Mutational analysis of a nanobody designed against protoporphyrinogen IX dehydrogenase

The target is protoporphyrinogen IX dehydrogenase [quinone] from Escherichia coli O157:H7.

Target sequence: MKTLILFSTRDGQTREIASYLASELKELGIQADVANVHRIEEPQWENYDRVVIGASIRYGHYHSAFQEFVKKHATRLNSMPSAFYSVNLVARKPEKRTPQTNSYARKFLMNSQWRPDRCAVIAGALRYPRYRWYDRFMIKLIMKMSGGETDTRKEVVYTDWEQVANFAREIAHLTDKPTLK

Starting nanobody, numbered sequentially rather than by an antibody scheme: EVQLVESGGGLVQPGGSLTLSCAASGFTISGYLMAWYRQAPGKKRELVAGIGSDGSTIYDDSVKGRFTISRDNAKNSVYLQMNSLRAEDTAVYYCARYDPDDPDLGQAVWGQGTLVTVSS

Computed backbone of the complex, before any changes:
Amino acid sequence: MKTLILFSTRDGQTREIASYLASELKELGIQADVANVHRIEEPQWENYDRVVIGASIRYGHYHSAFQEFVKKHATRLNSMPSAFYSVNLVARKPEKRTPQTNSYARKFLMNSQWRPDRCAVIAGALRYPRYRWYDRFMIKLIMKMSGGETDTRKEVVYTDWEQVANFAREIAHLTDKPTLK
Amino acid sequence: EVQLVESGGGLVQPGGSLTLSCAASGFTISGYLMAWYRQAPGKKRELVAGIGSDGSTIYDDSVKGRFTISRDNAKNSVYLQMNSLRAEDTAVYYCARYDPDDPDLGQAVWGQGTLVTVSS
């Protein structure tokens, strides 16, 4: 039985984290498949004994395909060991790295029918060269006000890879859920 | 309650000028990134100008030299001075507030918009 890792990404960092999780799980003796949630309509759930879904924020919203996938599959996701990771730039601040202190993750978890067994809030990456021009300029102004990076030719990775490795260990030790009823 | 209310739109001839105002209530603009957007019929909403809490500004290339964004923290208001107006400037103009600590640009507050029509 394998772990399924699904990602929803806008600039690639959520995918990089998914790949890192898969590598860490392999070192723990757990095989994992990594797939883009935007390209999967119906997983072959019978092949997997746990599921991880990661999603990034775009203008305060998770991608609609990610949201629709979770709505469609909430019952299945709730019936098996599952974990969620939210990727956003607000989490570059350590105090914003929990579901309780990060408003994007908190709002998603409050409004979702899916109840993951574990949740992580992981800092993403500043990817200026990959942004549309107006996103680049607006993000530059915010970063200027907060004392952050403003060179729009650069990329800055804020991801704490030790946090990701710890999350992989949590995923590896998920307990099976009791049968409903 | 946090609100943004735009005013100053109207009908103007090409080459004319208008000043748009955005009055904020329920919060103090002094710590926020403020912006003007516009949406022409059948088009996506696009950034026109932004102004940071430190007074730093950004403009879309199509309005540079013609439009000026400003803020008056004492009046809790943001302005867009529009000069040398062209027919392509016809749009509904929206004021927006962004959280200065949120580079994910996620917590914009929008006004209801004010219509600018540039027509001969």
């Amino acid at each position: 039985m394998k772990t399924l890792i699904l990602f929803s990404t806008r600039d690639g960092q959520t995918r990089e984290i998914a790949s890192y999780l898969a590598s860490e799980l392999k070192e723990l003796g757990i095989q994992a498949d990594v797939a883009n949630v935007h390209r999967i309509e119906e997983p072959q759930w019978e092949n997997y004994d746990r599921v991880v879904i990661g999603a990034s924020i775009r203008y305060g919203h998770y991608h609609s395909a990610f949201q629709e996938f979770v709505k469609k599959h909430a019952t299945r996701l709730n019936s098996m060991p599952s974990a969620f990771y939210s990727v956003n730039l607000v989490a570059r601040k350590p105090e914003k790295r929990t579901p309780q202190t990060n408003s994007y993750a908190r709002k998603f978890l409050m409004n979702s029918q899916w109840r993951p067994d574990r949740c992580a809030v992981i800092a993403g990456a500043l990817r200026y060269p990959r942004y549309r021009w107006y996103d680049r300029f607006m993000i530059k102004l915010i970063m200027k006000m907060s004392g952050g990076e403003t060179d729009t030719r650069k990329e800055v990775v804020y991801t704490d890879w030790e946090q990701v490795a710890n999350f992989a260990r949590e995923i590896a030790h998920l307990t099976d859920k009791p049968t409903l009823k | 309650e946090v609100q943004l209310v735009e005013s100053g739109g109207g009908l103007v001839q090409p080459g004319g000028s208008l000043t748009l105002s955005c009055a904020a209530s329920g919060f103090t603009i002094s710590g926020y990134l403020m912006a003007w957007y516009r949406q022409a019929p059948g088009k996506k909403r696009e950034l026109v100008a932004g102004i940071g809490s430190d007074g730093s500004t950004i403009y879309d290339d199509s309005v540079k030299g013609r439009f000026t964004i400003s803020r008056d923290n004492a009046k809790n208001s943001v302005y867009l001075q529009m000069n040398s107006l062209r027919a392509e400037d016809t749009a509904v103009y929206y004021c927006a507030r962004y959280d200065p600590d949120d580079p994910d640009l996620g917590q914009a507050v929008w006004g209801q918009g004010t219509l600018v029509t540039v027509s001969s």

All structures and outcomes here are computed predictions, and none has been measured in a laboratory.

The first design makes D104E in CDR3 of the starting nanobody, which serves as the current lead. Binder D104 lies against target N88, L89 and Y104 and hydrogen-bonds to the backbone of target Y59, L89 and V90. Under D104E, predicted binding to the target is essentially unaffected, and the lead stays. The longer glutamate reaches target I57 and adds a backbone hydrogen bond with G60 but gives up the bond to V90, so gains and losses may cancel.

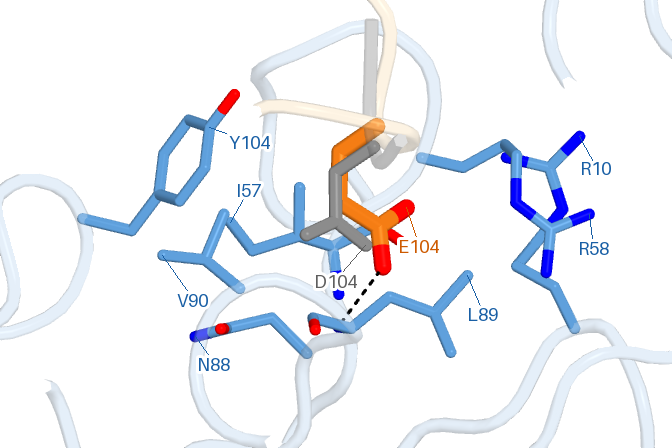
D104E, with the old side chain in gray, the new one in orange and target residues, including I57, N88, L89 and V90, in blue. These views use one predicted model apiece and draw its polar contacts as dashes; the text goes by what most predictions agree on, which may be fewer bonds.

The next design is I58V+D104E, pairing that mutation with one in CDR2, where binder I58 rests on target F137 and L141. Put simply, I58V+D104E is predicted to make this binder stick about as before, and it is not kept. V58 touches target W133 and F137 but not L141, while E104 repeats its earlier contacts. Binder L47 and L105 leave target M138 as binder E46 meets target Y134, suggesting a rearrangement without net benefit.

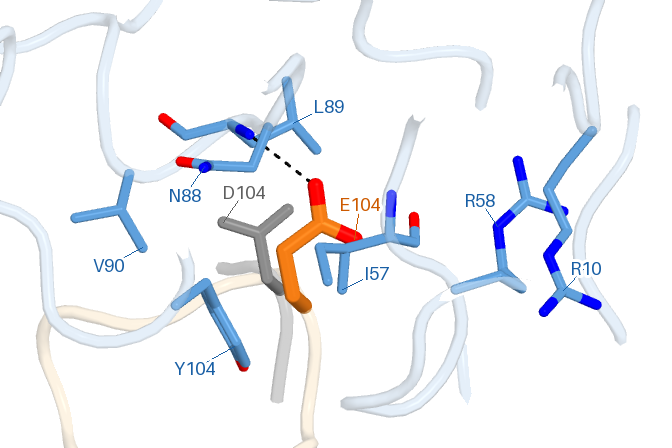
The D104E mutation of I58V+D104E, near target I57, N88, L89 and Y104.

L33R alters a CDR1 leucine that sits against target M138, L141, I142 and M145. Relative to the current lead, L33R makes the predicted interaction far weaker, and it is discarded. No reliable binding arrangement emerges, so new contacts cannot be assigned. A likely reason is that this nonpolar helical face offers nothing to compensate for burying a charged arginine.

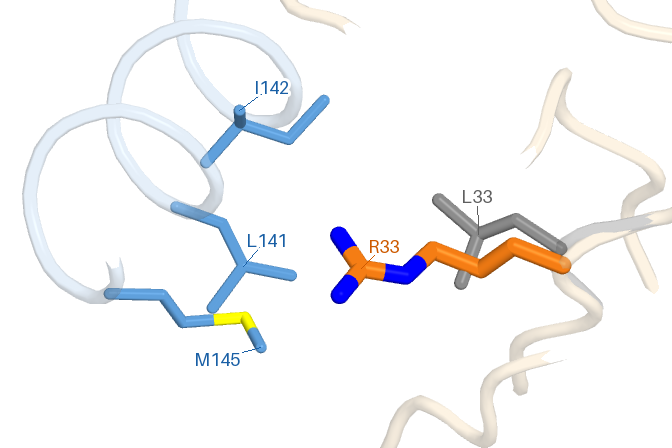
L33R near target L141, I142 and M145, with the old binder superimposed on the new pose.

G52A+I58V changes two CDR2 residues: binder G52 only grazes target M145, and binder I58 contacts target F137 and L141. The short version for G52A+I58V is that better binding is expected, and this design becomes the current lead. The new methyl group of A52 meets target L141 and M145, while V58 covers target F137, M138 and L141. Small nonpolar side chains probably fit this helix more closely, although this comparison alone cannot divide the credit.

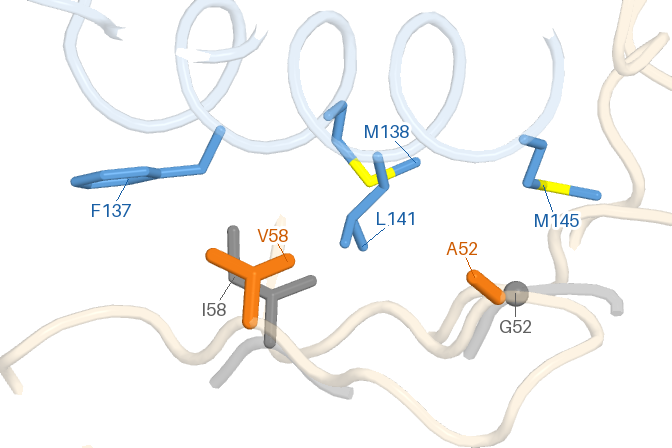
G52A+I58V beside target F137, M138, L141 and M145.

In T57M+D102L, binder T57 starts with only marginal contact to target L141, whereas binder D102 touches target V90 and Y104 and hydrogen-bonds to the latter. The thing to know about T57M+D102L is that it greatly weakens the modelled interaction, so neither mutation is retained. The binder can no longer be placed with confidence. A leucine side chain cannot hydrogen-bond as aspartate does, but either mutation could be responsible.

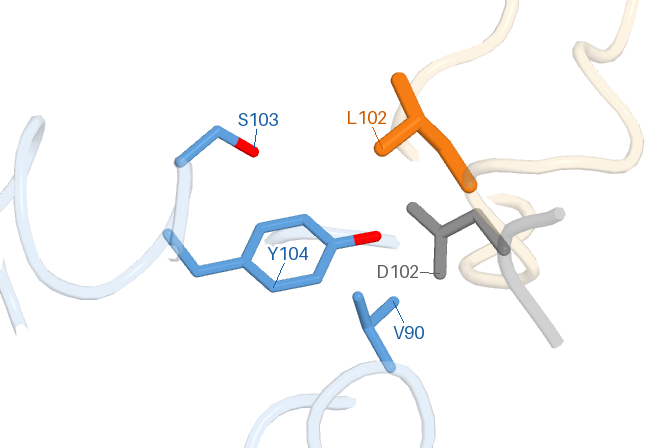
The D102L mutation of T57M+D102L, with target V90, S103 and Y104.

D104Q puts a neutral amide in place of the binder aspartate, which in the current lead contacts target I57, N88 and L89 and bonds to the backbone of Y59 and L89. In silico, the D104Q variant's affinity declines relative to the lead, which stands. Q104 keeps target N88 and L89 but loses I57 and the Y59 bond, and binder L105 also slips off target Y59. The negative charge may help seat this part of the loop.

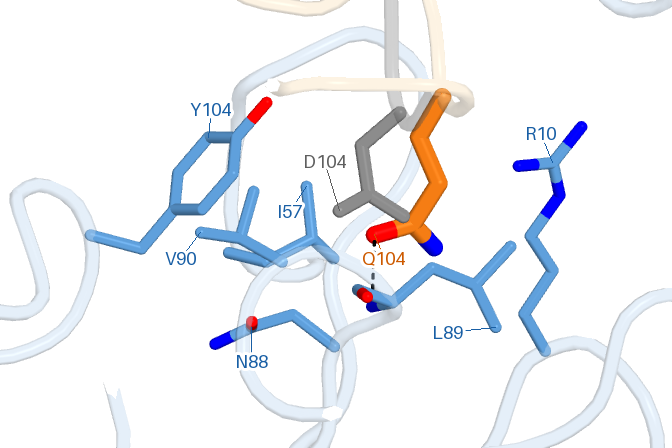
D104Q among target R10, I57, N88, L89 and Y104.

P103W replaces a CDR3 proline nestled among target L89, R92, I142 and M143. Under P103W, computed binding is about the same, and the proline stays. Tryptophan leaves target I142, extends to G148 and Y158 and hydrogen-bonds to S146. Meanwhile, binder D101 loses its salt bridge to target K93, and binder D102 loses its packing against target V90 and Y104. The large ring seems to gain contacts at its neighbors' expense.

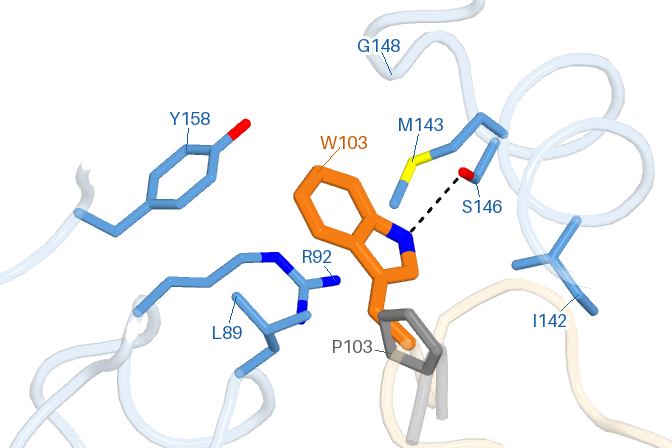
P103W with target L89, R92, M143, S146, G148 and Y158.

P103F places a different aromatic ring at the same proline, between target L89, R92, I142 and M143. Put simply, P103F is predicted to make the binder stick far less tightly, and it is dropped. The modelled complex is too uncertain to interpret. Bulk alone cannot be the reason, since tryptophan is tolerated; phenylalanine may sacrifice proline's rigidity without supplying tryptophan's compensating reach and hydrogen bond.

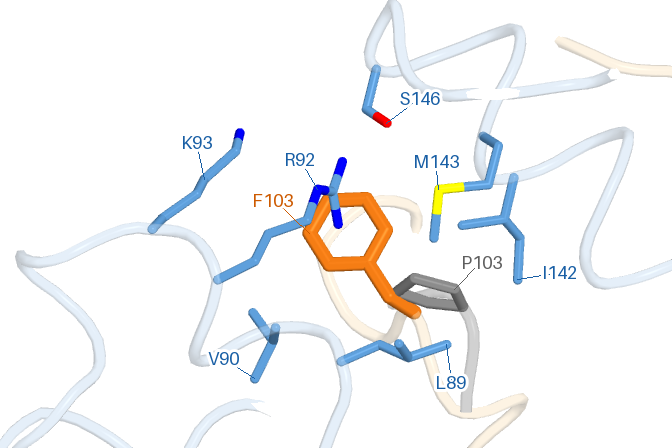
P103F with target L89, R92, I142 and M143.

D101E+G106V changes binder D101, the salt-bridge partner of target K93, and binder G106, which lightly brushes target Y59, G60 and Y104. Relative to the current lead, the pair makes the computed interaction much weaker and is not carried forward. No dependable pose is found. Valine could crowd a turn that needs glycine's flexibility, or glutamate could misalign the salt bridge, but the effects are not separated.

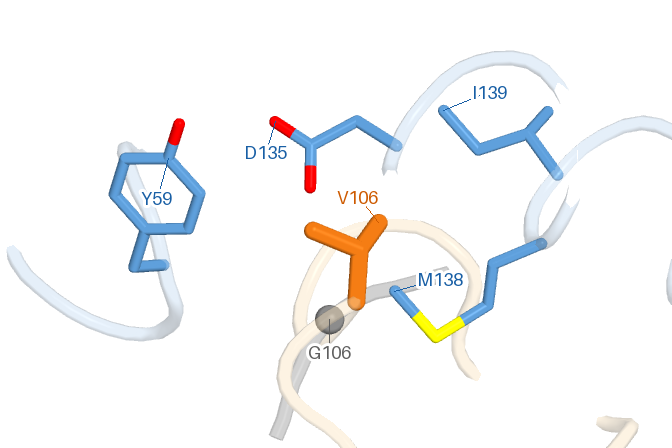
The G106V mutation of D101E+G106V near target Y59, D135, M138 and I139, with the old binder overlaid on the new pose.

L105N exchanges a CDR3 leucine lying against target Y59, D135, M138 and I139 for asparagine. In short, much worse binding is expected for L105N, and the leucine remains. The prediction does not settle on a trustworthy complex. Asparagine is similar in size but polar, so the likely cost is lost hydrophobic packing.

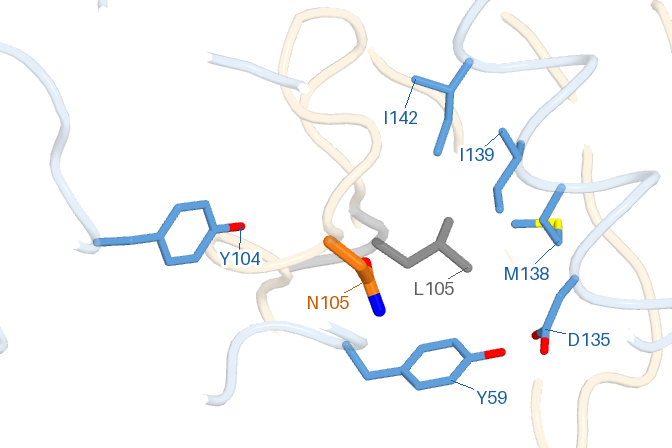
L105N beside target Y59, D135, M138 and I139.

D104E is now made on the lead carrying G52A+I58V, where binder D104 touches target I57, N88 and L89. The thing to know about D104E here is that it strengthens the predicted interaction, and it joins the current lead. E104 keeps those contacts and the bond to the target L89 backbone, and also reaches target Y104, plausibly through its extra length. The mutation's value thus depends on its background. This design differs from I58V+D104E only by G52A, which supports a contribution from the alanine.

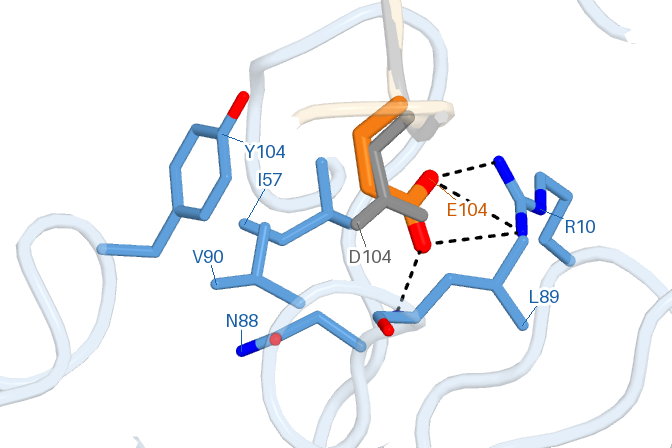
D104E on the G52A+I58V background, with target I57, N88, L89 and Y104.

T57A trims a CDR2 threonine that has no consistent contact with the target. In silico, the T57A variant's affinity falls sharply relative to the current lead, and it is rejected. Alanine makes no steady contact either, but among other shifts binder A52 leaves target M145 and binder S56 loses a hydrogen bond to target K144. Threonine may support the shape of CDR2, which would also fit the result for T57M+D102L.

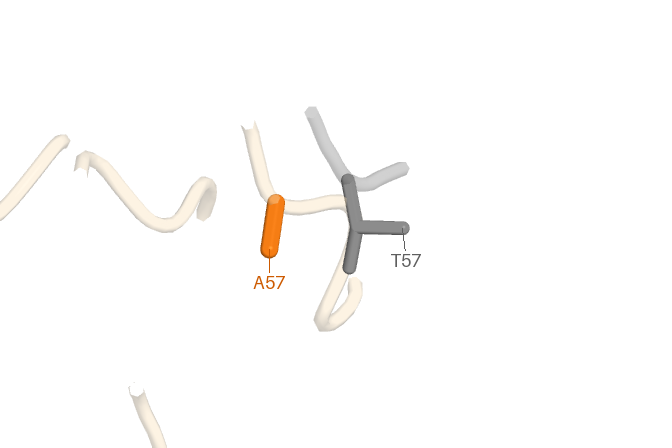
T57A, with no target residue near enough to be drawn.

G31N adds a side chain to a CDR1 glycine that just skims target M145. Under G31N, predicted binding is effectively unchanged, and the lead is retained. N31 has the same glancing contact, so this peripheral position appears to have room for asparagine but little to offer it.

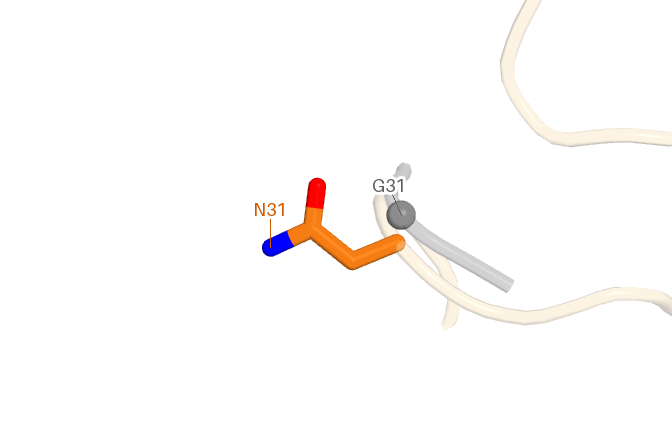
G31N, with no target residue within drawing range.

P103V substitutes a small branched residue for the binder proline contacting target L89, R92, I142 and M143. Put simply, P103V is expected to make the binder stick much less tightly, and it is set aside. Valine touches the same target residues, so its own contacts do not explain the result. Farther away, binder D54 loses a salt bridge to target K144. As with phenylalanine, proline's backbone constraint may be lost without adequate compensation.

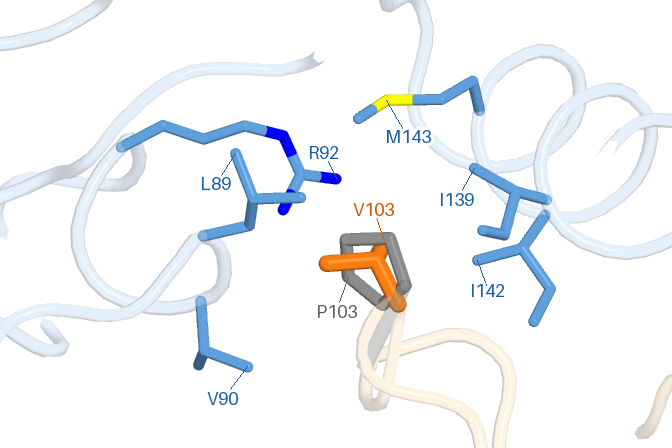
P103V among target L89, R92, I142 and M143.

A52L enlarges the CDR2 alanine that meets target L141 and M145. Relative to the current lead, A52L makes the modelled interaction far weaker, so alanine is kept. Leucine has the same partners, but binder D54 loses its salt bridge to target K144, and binder D101 loses contacts with target R92 and K93. The space probably suits a methyl group, with a larger side chain pushing the binder out of position.

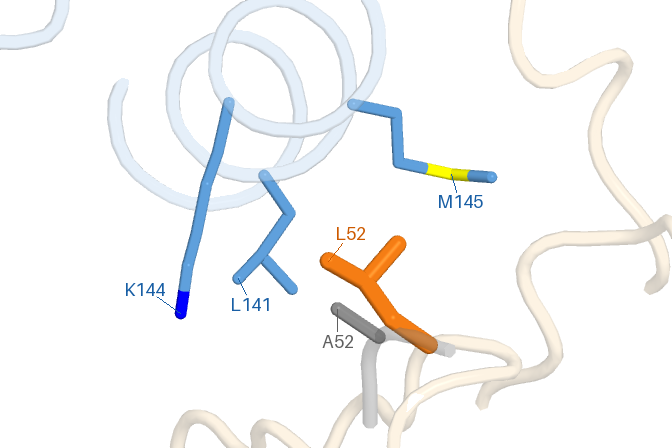
A52L next to target L141, K144 and M145.

E104Y replaces the binder glutamate that lies against target I57, N88, L89 and Y104 and bonds to the L89 backbone. The short version for E104Y is a prediction of much worse binding, and the lead is unchanged. The binder's placement becomes uncertain. Together with D104Q, this suggests that the site prefers a carboxylate, a good acceptor for backbone NH groups, and a bulky ring may add strain.

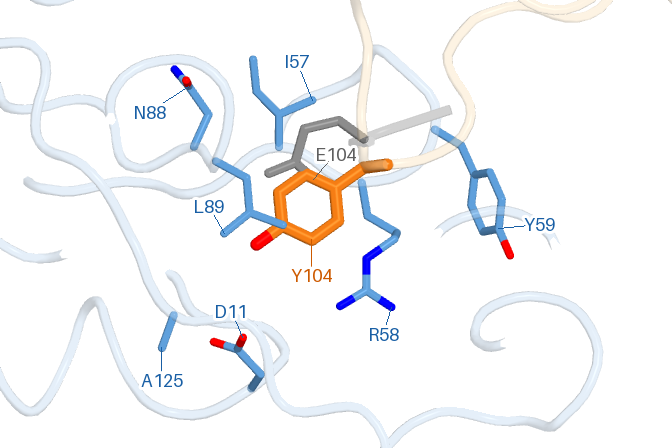
E104Y with target I57, Y59, N88 and L89.

A108P changes an alanine late in CDR3 that makes no persistent target contact. The thing to know about A108P is that it strengthens the computed interaction, and it is added to the current lead. P108 has no persistent contact either, so direct packing does not account for the gain. Proline restricts the backbone and may hold CDR3 nearer its bound shape.

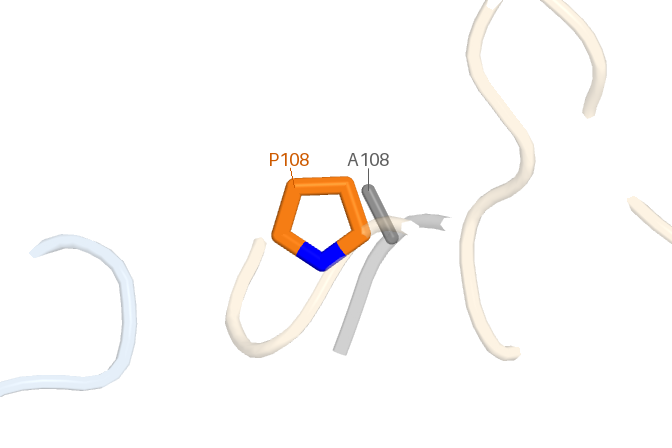
A108P, with no target residue close enough to appear.

V58F+D102F introduces phenylalanine at binder V58, which covers target F137, M138 and L141, and at binder D102, which touches target V90 and hydrogen-bonds to target Y104. In silico, this variant's affinity drops steeply relative to the current lead, and neither mutation is kept. F58 lies toward target W133, Y134 and F137, abandoning M138 and L141, while F102 still touches target Y104 but lacks the hydrogen bond. Either change could explain the decline.

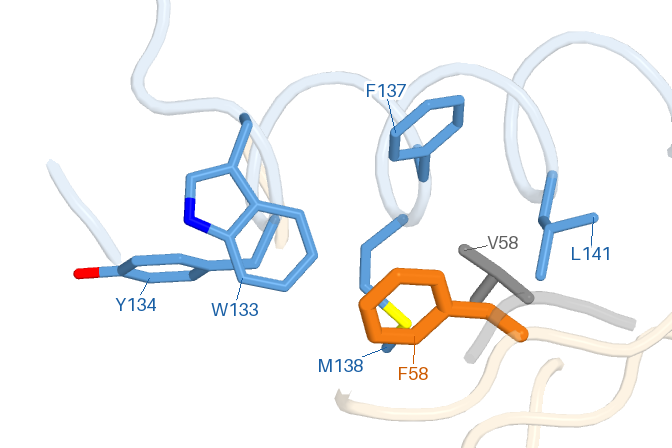
The V58F mutation of V58F+D102F, with target W133, Y134, F137, M138 and L141.

Y98F+Q107M makes two CDR3 residues less polar: binder Y98 contacts target M138, and binder Q107 contacts target Y104. Under Y98F+Q107M, predicted binding is worse, and the lead stands. Both new residues keep those partners. Binder E104 trades its backbone bond with target Y59 for one with G60 and gains a salt bridge to target R10. These contacts do not clearly explain the loss or assign it to either mutation.

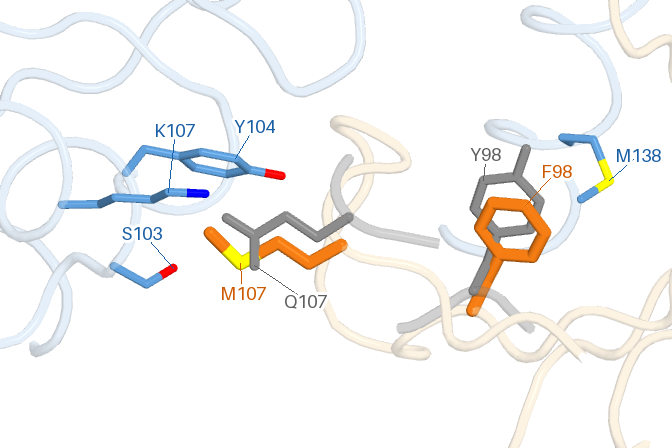
Y98F+Q107M with target S103, Y104, K107 and M138.

The best design overall is G52A+I58V+D104E+A108P, which has a confidently modelled interface and is predicted to bind far better than the starting nanobody.

Final sequence: EVQLVESGGGLVQPGGSLTLSCAASGFTISGYLMAWYRQAPGKKRELVAGIASDGSTVYDDSVKGRFTISRDNAKNSVYLQMNSLRAEDTAVYYCARYDPDDPELGQPVWGQGTLVTVSS

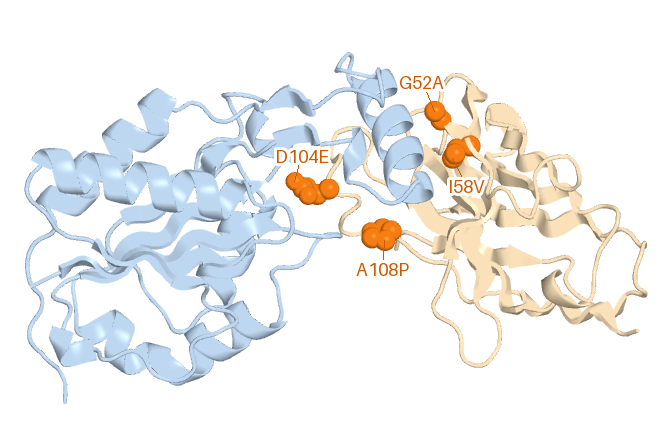
The whole final complex, with the target in pale blue, the binder in pale orange and the side chains that differ from the start as orange spheres.

The predictions favor a binder that covers the target's helical face from F137 to M145 with closely fitted nonpolar side chains. That means leucine at binder positions 33 and 105, alanine at 52 and a compact aliphatic residue such as valine at 58, with binder L47 and Y98 also resting on target M138. Polar contacts border this patch: binder D54 and S56 engage target K144, binder D101 pairs with target K93, and binder D102 hydrogen-bonds to target Y104.

In CDR3, the predictions favor an acidic residue at binder position 104 against target N88 and L89, preferably glutamate once G52A+I58V is present, and proline at 103, where tryptophan is the only tested substitute that holds level. They also favor binder T57 and P108, probably for loop shape rather than contact. They disfavor arginine at 33, asparagine at 105, a large residue at 52, neutral replacements at 104, and valine or phenylalanine at 103. Hydrophobic replacements for binder D102, as well as V58F, D101E, G106V, Y98F and Q107M, warrant caution, although each is tested only alongside another mutation.